# Minibinder replacements against a Barstar family protein

The target is a Barstar family protein from Rhizobium smilacinae.

Target sequence: MLLQDLVNSSGSPFIVQCESGGVSLQKRLQLLGVTAYIVDIGLSRTKYDLFETFRAAMRMPYREIANWDALDEALADLSWLRPNAINIVLAGAAAFSRRDQLSFRALLTLLNVAGEEWARPVTDGEWWDRNAIPFHVYIEREATECLPFAIPALLD

Starting binder: GEEEEEEEEEERRERDEEEDEKFEKMVIVLFGIVMALGGTINALEKISVDMSKEDKEFLKKHLSDLKNVKEYFAKFLKDLLKKYLGQ

This is the structural model for those sequences.
């Protein structure tokens, strides 16, 4: 799957593995005309550190993200970013997974469900209606080696 | 006494670990199902490009069903995660 084809897709997959990440991948995404948020969880020790990392990196307008439900709601909102496409580079994930494997798998689950929600147009006939929005999370290959399920690979 | 409290605490810890393992297995299976359905839908959409109009219409109906099932399991998994991990 080529990056240029993925960034315009509003369907699955929402989570992909790649060989290069961080600033290098962010620059590649920028050259394709999309903004990417680097969420570096490599220094996060607990789920609470992880929540704060997301809050800060994506400039979430809350005093804190206190639990998984709050993170889920924030990922489904993102109105402060006015997104046409959502791209998250999840850095340091291998290190975090080794420290808290359950929270890492919970995070991937929330991110995948967020992708499913953004892939659905909202057609209520109200001011909050929106088209489907491409949603993609990029994880270093090393972080996926401990997972008991396959993550699609990004071809370059 | 103190010894009884330690035994009760250890039994509770062992029970919590068993519940965590059961939960982890469910997450693994359900997440795997959602990912597999996504891959299947993508593969079918890819080959549909070369199909006849009649075959494309038939496949679109069943792809819609697959997408609904995928969305159901994804939501089910999210609700399960929220209940188990606490909010």
């Amino acid at each position: 799957m080529l990056l240029q084809d993925l960034v315009n897709s509003s369907g699955s997959p929402f989570i992909v593995q790649c060989e290069s990440g961080g600033v290098s991948l962010q620059k590649r995404l920028q050259l394709l005309g999309v903004t990417a948020y680097i969420v570096d969880i490599g220094l996060s020790r607990t789920k609470y550190d992880l929540f704060e990392t997301f809050r800060a990196a994506m400039r979430m307008p809350y005093r804190e993200i206190a639990n998984w439900d709050a993170l889920d709601e924030a990922l489904a909102d993102l109105s402060w970013l006015r997104p046409n496409a959502i791209n998250i580079v999840l850095a340091g994930a291998a290190a975090f997974s080794r420290r808290d494997q359950l929270s890492f798998r919970a995070l991937l689950t929330l991110l995948n469900v967020a992708g499913e929600e953004w892939a659905r147009p909202v057609t209520d006939g109200e001011w909050w209606d929106r088209n489907a929005i491409p949603f993609h999370v990029y994880i270093e290959r090393e972080a996926t080696e401990c997972l008991p399920f396959a993550i699609p690979a990004l071809l370059d | 006494g103190e010894e009884e409290e330690e035994e009760e605490e250890e039994e509770r810890r062992e029970r919590d670990e068993e519940e965590d393992e059961k939960f982890e297995k469910m997450v693994i299976v359900l997440f795997g199902i959602v990912m597999a359905l996504g891959g299947t839908i993508n593969a079918l959409e890819k080959i549909s490009v070369d199909m006849s109009k009649e075959d494309k219409e038939f496949l679109k109906k069943h792809l819609s069903d697959l997408k609904n099932v995928k969305e159901y399991f994804a939501k089910f998994l999210k609700d399960l995660l929220k209940k188990y991990l606490g909010q």

All structures and outcomes here are computed predictions, with nothing measured in a lab.

## Helix 2 and the C-terminal tail

The mutant G38Q+K82Y is predicted to be harmful relative to the starting design, the first incumbent. Binder Lys82, in helix 2, forms salt bridges with target Asp69 and Asp72, while Gly38, in helix 1, grazes target Ser12. The mutant cannot be placed reliably. Losing a positive charge beside two carboxylates is a plausible cause, though the replacements are not separated.

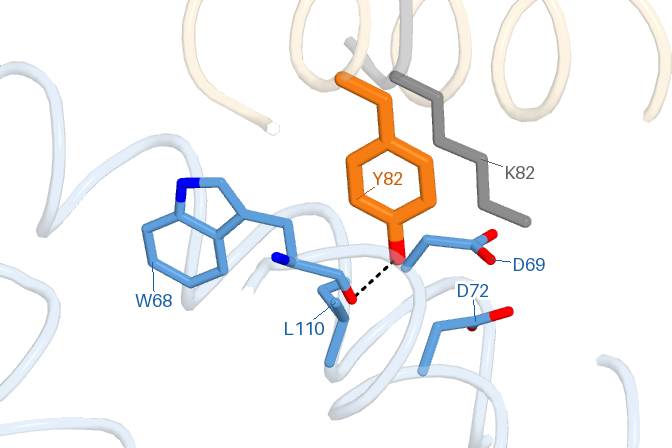
K82Y, with the old side chain gray and the new one orange, beside target Trp68, Asp69, Asp72 and Leu110 in blue. These views use one predicted model apiece and draw its polar contacts as dashes; the text counts only contacts that most of the models share.

Q87R is predicted to be harmless but brings no gain, so the incumbent stays. The binder's terminal Gln87 rests against target Asn67 and hydrogen-bonds to the backbone of Asp69. Arginine only brushes target Lys47, and binder Met35 loses touch with target Pro152. These contacts appear dispensable in this background.

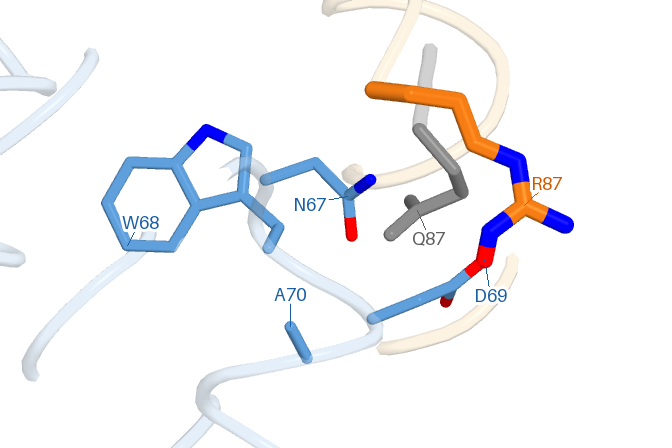
Q87R near target Asn67, Trp68 and Asp69.

With K70Y+Q87T, the modelled interaction gets weaker. Binder Lys70, in helix 2, lies against target Glu116 in a salt bridge that tyrosine cannot make. No dependable pose emerges. Since position 87 has tolerated arginine, the lost charge pair is the likelier cause, although threonine may behave differently.

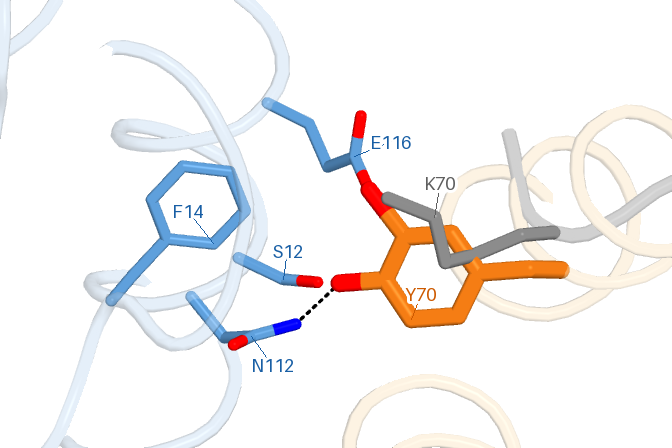
K70Y with target Ser12, Phe14, Asn112 and Glu116.

## Helix 1 and the surface around target Thr109 and Phe149

E24L+I28K+F31N is expected to hurt badly. Along the incumbent's helix 1, Glu24 pairs with target Arg105, Ile28 touches target Pro148, and Phe31 nestles among target Leu108, Thr109, Asn112 and Phe149. The mutant's placement is uncertain. Exchanging two hydrophobic side chains for charged and polar ones probably spoils this packing.

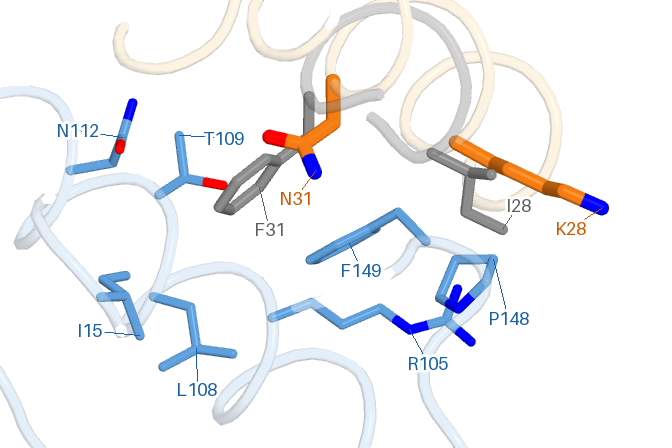
F31N and I28K facing target Arg105, Leu108, Pro148 and Phe149.

F31V+Q87Y is predicted to be very harmful. Valine keeps binder position 31 hydrophobic but is probably too short to span target Leu108, Thr109, Asn112 and Phe149 as the ring does. Tyrosine also replaces the tail glutamine that bonds to target Asp69. With no trustworthy pose, the blame cannot be divided.

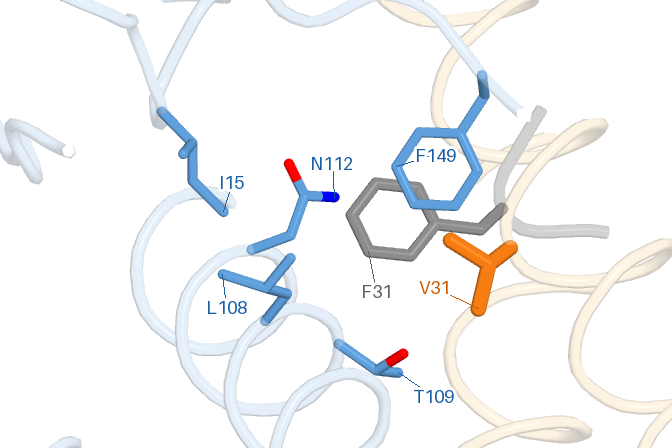
F31V among target Leu108, Thr109, Asn112 and Phe149.

E24L+I28M is predicted to be helpful and becomes the incumbent. Binder Leu24 gives up the salt bridge to target Arg105, packing against that residue and Leu102 instead. Binder Met28 keeps target Pro148 and also reaches Arg105 and Phe149. Elsewhere, binder Met35 gains target Phe149, while Lys82 stops packing against target Asp72. Broader nonpolar contact seems to outweigh the lost charge pair. This also points to I28K, F31N or both as the trouble in the earlier triple mutant.

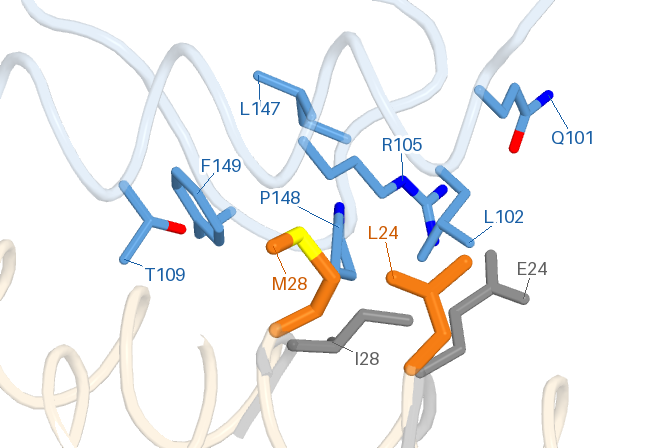
I28M and E24L beside target Leu102, Arg105, Pro148 and Phe149.

The modelled interaction gets much weaker with G32K+M35A+N42D. In helix 1, Ala35 loses the methionine's contacts with target Phe149, Ile151 and Pro152, and Asp42 loses the asparagine's hydrogen bond to the backbone of target Ser12. Lys32 leans on target Phe149, which glycine hardly reaches, but binder Phe31 slips off target Leu108. Any of these changes could contribute.

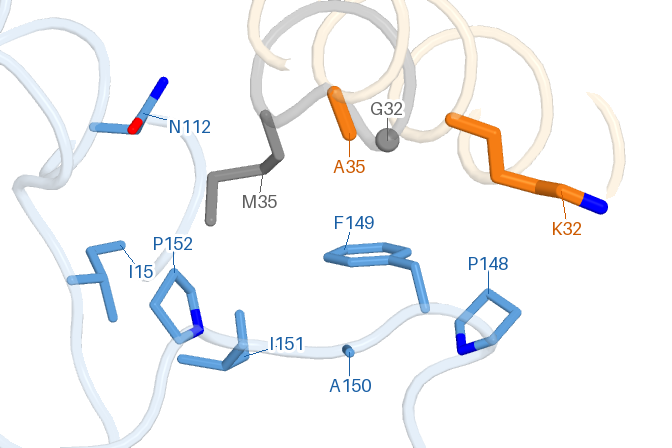
M35A and G32K near target Phe149, Ile151 and Pro152.

M28E+L77T is expected to hurt. Binder Glu28 gains a salt bridge to target Arg105 and keeps Pro148, but misses Phe149. Thr77, in helix 2, still touches target Thr109 as leucine does, while binder Phe31 loses that contact. The new charge pair apparently cannot repay the reduced hydrophobic surface.

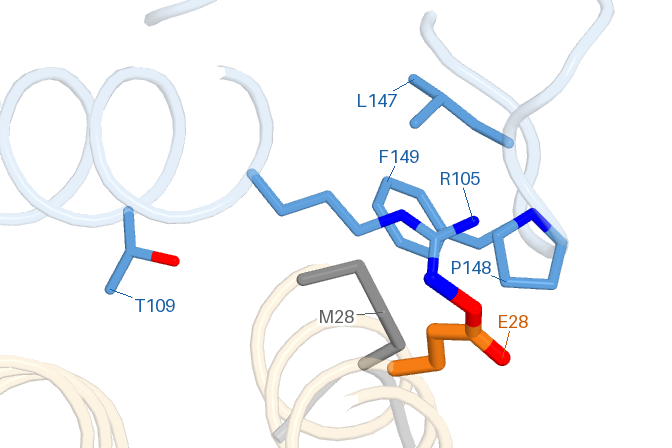
M28E with target Arg105, Pro148 and Phe149.

## The nonpolar faces of both helices

For F31W+E71A+L85H, the prediction is strongly harmful. Tryptophan may crowd the site that binder Phe31 fills beside target Leu108 and Phe149. In helix 2, alanine removes Glu71's salt bridge to target Arg120, and a more polar histidine replaces Leu85 against target Trp68. The mutant settles into no reliable pose, leaving all three suspect.

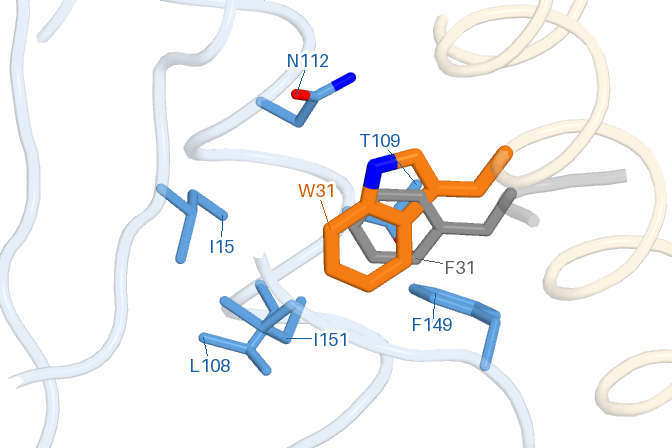
F31W among target Leu108, Thr109, Asn112 and Phe149.

M35I strengthens the modelled interaction and is carried forward. Binder Met35 touches target Phe149, Ile151 and Pro152, whereas isoleucine keeps only Phe149, so the contacts do not explain the gain. Perhaps the less flexible branched side chain costs less to hold in place.

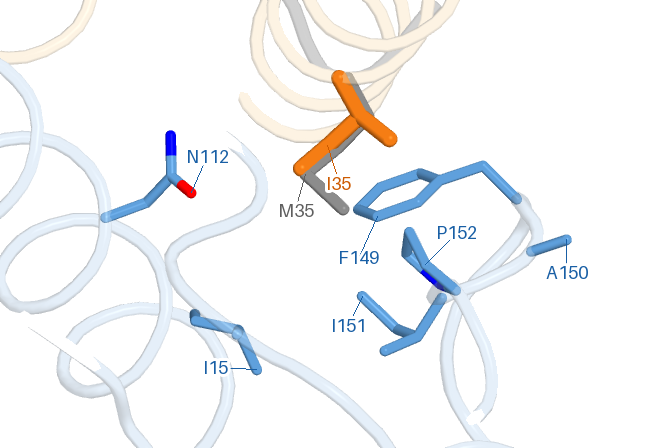
M35I beside target Phe149, Ile151 and Pro152.

V27A+L81F+L85A is expected to help, and this mutant takes over as incumbent. In helix 2, Phe81 retains the leucine's contacts with target Ala106 and Thr109 and trades Leu110 for Arg105. Binder Ala85 keeps target Trp68, adds Leu102, and hydrogen-bonds through its backbone to Lys47. In helix 1, Ala27 gives up a marginal contact with target Thr109, and Ile35 now reaches target Pro152. A larger ring with smaller neighbours may seat the helices better, but no replacement can be credited alone.

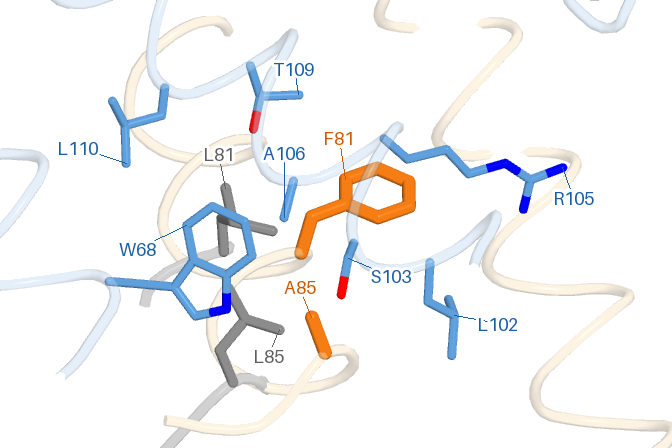
L81F and L85A facing target Trp68, Leu102, Arg105, Ala106 and Thr109.

## The target's N-terminal segment and its surroundings

N42F+K46Q+V69A is predicted to be very harmful. Binder Phe42 exchanges the hydrogen bond to target Ser12 for packing against Met1, Asp5, Leu6 and Pro13. Binder Gln46, unlike the lysine, also reaches target Asp5. The pose shifts, pulling binder Ile35 off target Phe149 and binder Lys75 off target Val113, so the new contacts may come at the expense of better ones. Binder position 69 has no lasting target contact before or after.

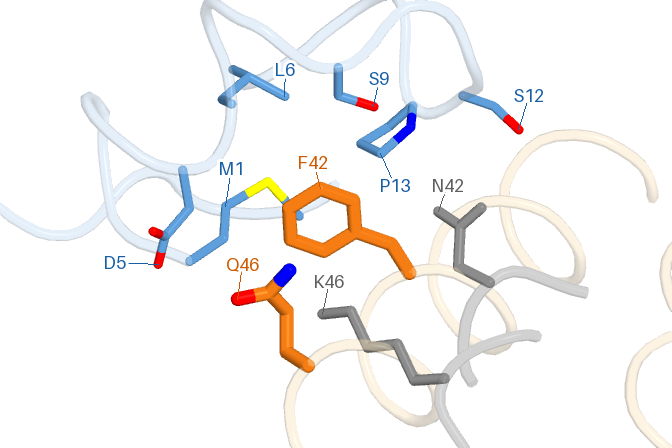
N42F and K46Q near target Met1, Asp5, Leu6 and Pro13.

F31L+N42F+H62L leaves the modelled interaction about unchanged, and the incumbent stays. Binder Leu31 holds target Leu108, Asn112 and Phe149 but loses Thr109. Binder Phe42 again swaps the hydrogen bond for packing on the target's N-terminal segment, and the pose moves. Position 62, in helix 2, remains out of steady contact. Gains and losses may cancel, so no single replacement is shown to be neutral.

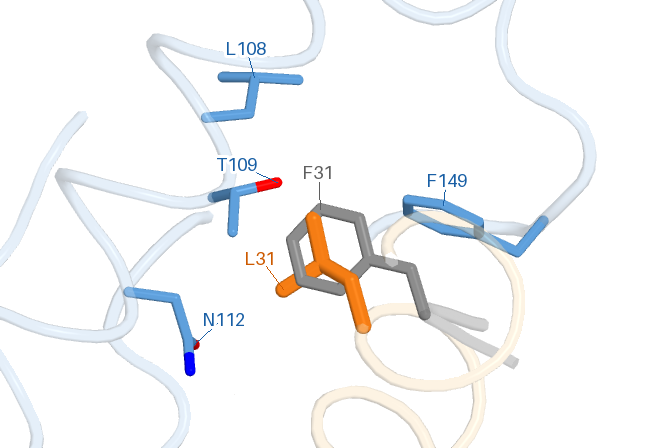
F31L with target Leu108, Thr109, Asn112 and Phe149.

G32A+G38K+Q87R is expected to hurt severely. In this incumbent, Gln87 touches target Asn67 and hydrogen-bonds with Lys47, Trp68 and Asp69; arginine keeps none of this. Binder Ala32 presses on target Phe149, and Lys38, like glycine, only skims target Ser12. The binder shifts, and its Asn42 loses the bond to Ser12. Q87R was harmless earlier, so either the tail now matters more or the glycine positions resist added bulk.

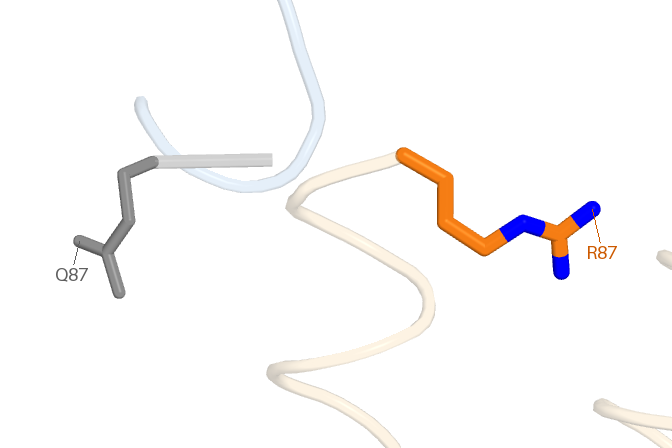
Q87R, with the old binder laid onto the new pose and no target residue close enough to draw.

F31M weakens the modelled interaction. Binder Met31 touches the same target residues as phenylalanine (Leu108, Thr109, Asn112 and Phe149), so the contacts alone offer no explanation. A rigid, flat ring may fill this site better than a flexible chain.

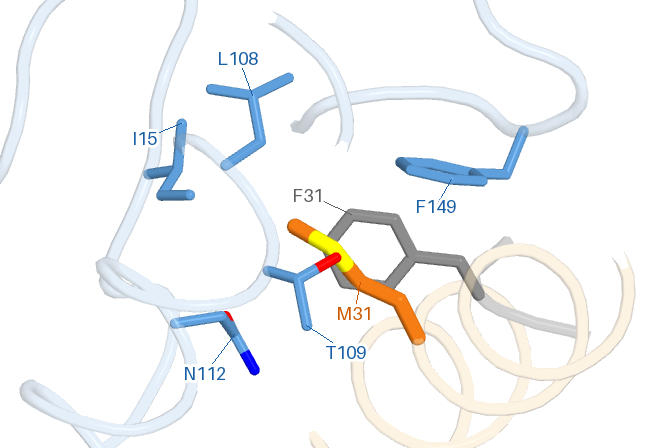
F31M among target Leu108, Thr109, Asn112 and Phe149.

N42F+K46Q is predicted to be harmful. Binder Phe42 again abandons the bond to target Ser12 for Met1, Asp5, Leu6 and Pro13, and binder Gln46 meets target Asp5. The pose shifts, again costing Ile35 and Lys75 their contacts with target Phe149 and Val113. The penalty is smaller than with V69A included, suggesting that binder Val69 matters indirectly, perhaps by supporting the fold.

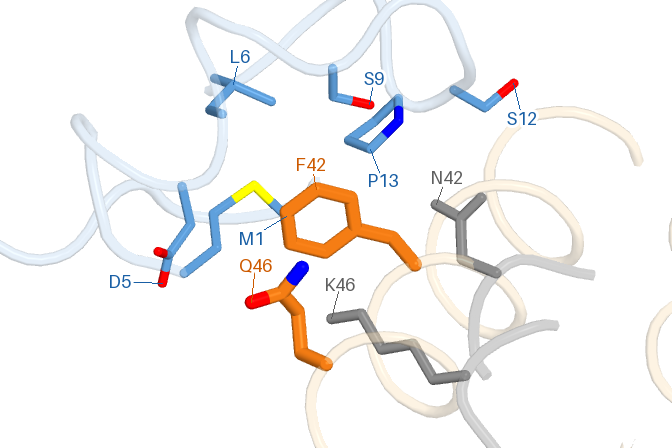
N42F and K46Q beside target Met1, Asp5, Ser12 and Pro13.

## The whole interface

The best design is the incumbent carrying E24L+V27A+I28M+M35I+L81F+L85A. Its modelled interaction is much stronger than that of the starting binder, and its interface is predicted with confidence.

Final binder: GEEEEEEEEEERRERDEEEDEKFLKMAMVLFGIVIALGGTINALEKISVDMSKEDKEFLKKHLSDLKNVKEYFAKFLKDLFKKYAGQ

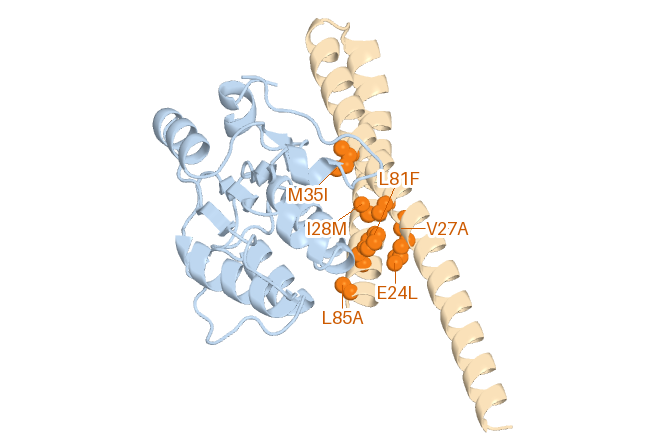
The final complex, with the target pale blue, the binder pale orange and the side chains that differ from the start as orange spheres.

The predictions favor a hydrophobic stripe on binder helix 1: methionine at 28, phenylalanine at 31 and isoleucine at 35, all meeting target Phe149. Leucine at 24 accompanies the gain from Met28. Further along, asparagine at 42 supplies a hydrogen bond to the backbone of target Ser12.

On helix 2, they favor a large aromatic at 81 together with small residues at 85 and, on helix 1, at 27. Complementary charges line this face: binder Lys70 pairs with target Glu116, binder Glu71 with target Arg120, and binder Lys78 and Lys82 with the target's acidic patch at Asp69 and Asp72. The binder's Gly86 and Gln87 add hydrogen bonds around target Lys47 and Trp68.

The changes to avoid are mostly inferred from combined replacements: removing those charge pairs, putting a charge at binder position 28, trimming 35 or 69 to alanine, and enlarging Gly32 or Gly38. Reaching for the target's N-terminus with Phe42 adds contacts without predicted benefit. At position 31, only leucine appears in a mutant that holds level, and phenylalanine remains the best-supported choice.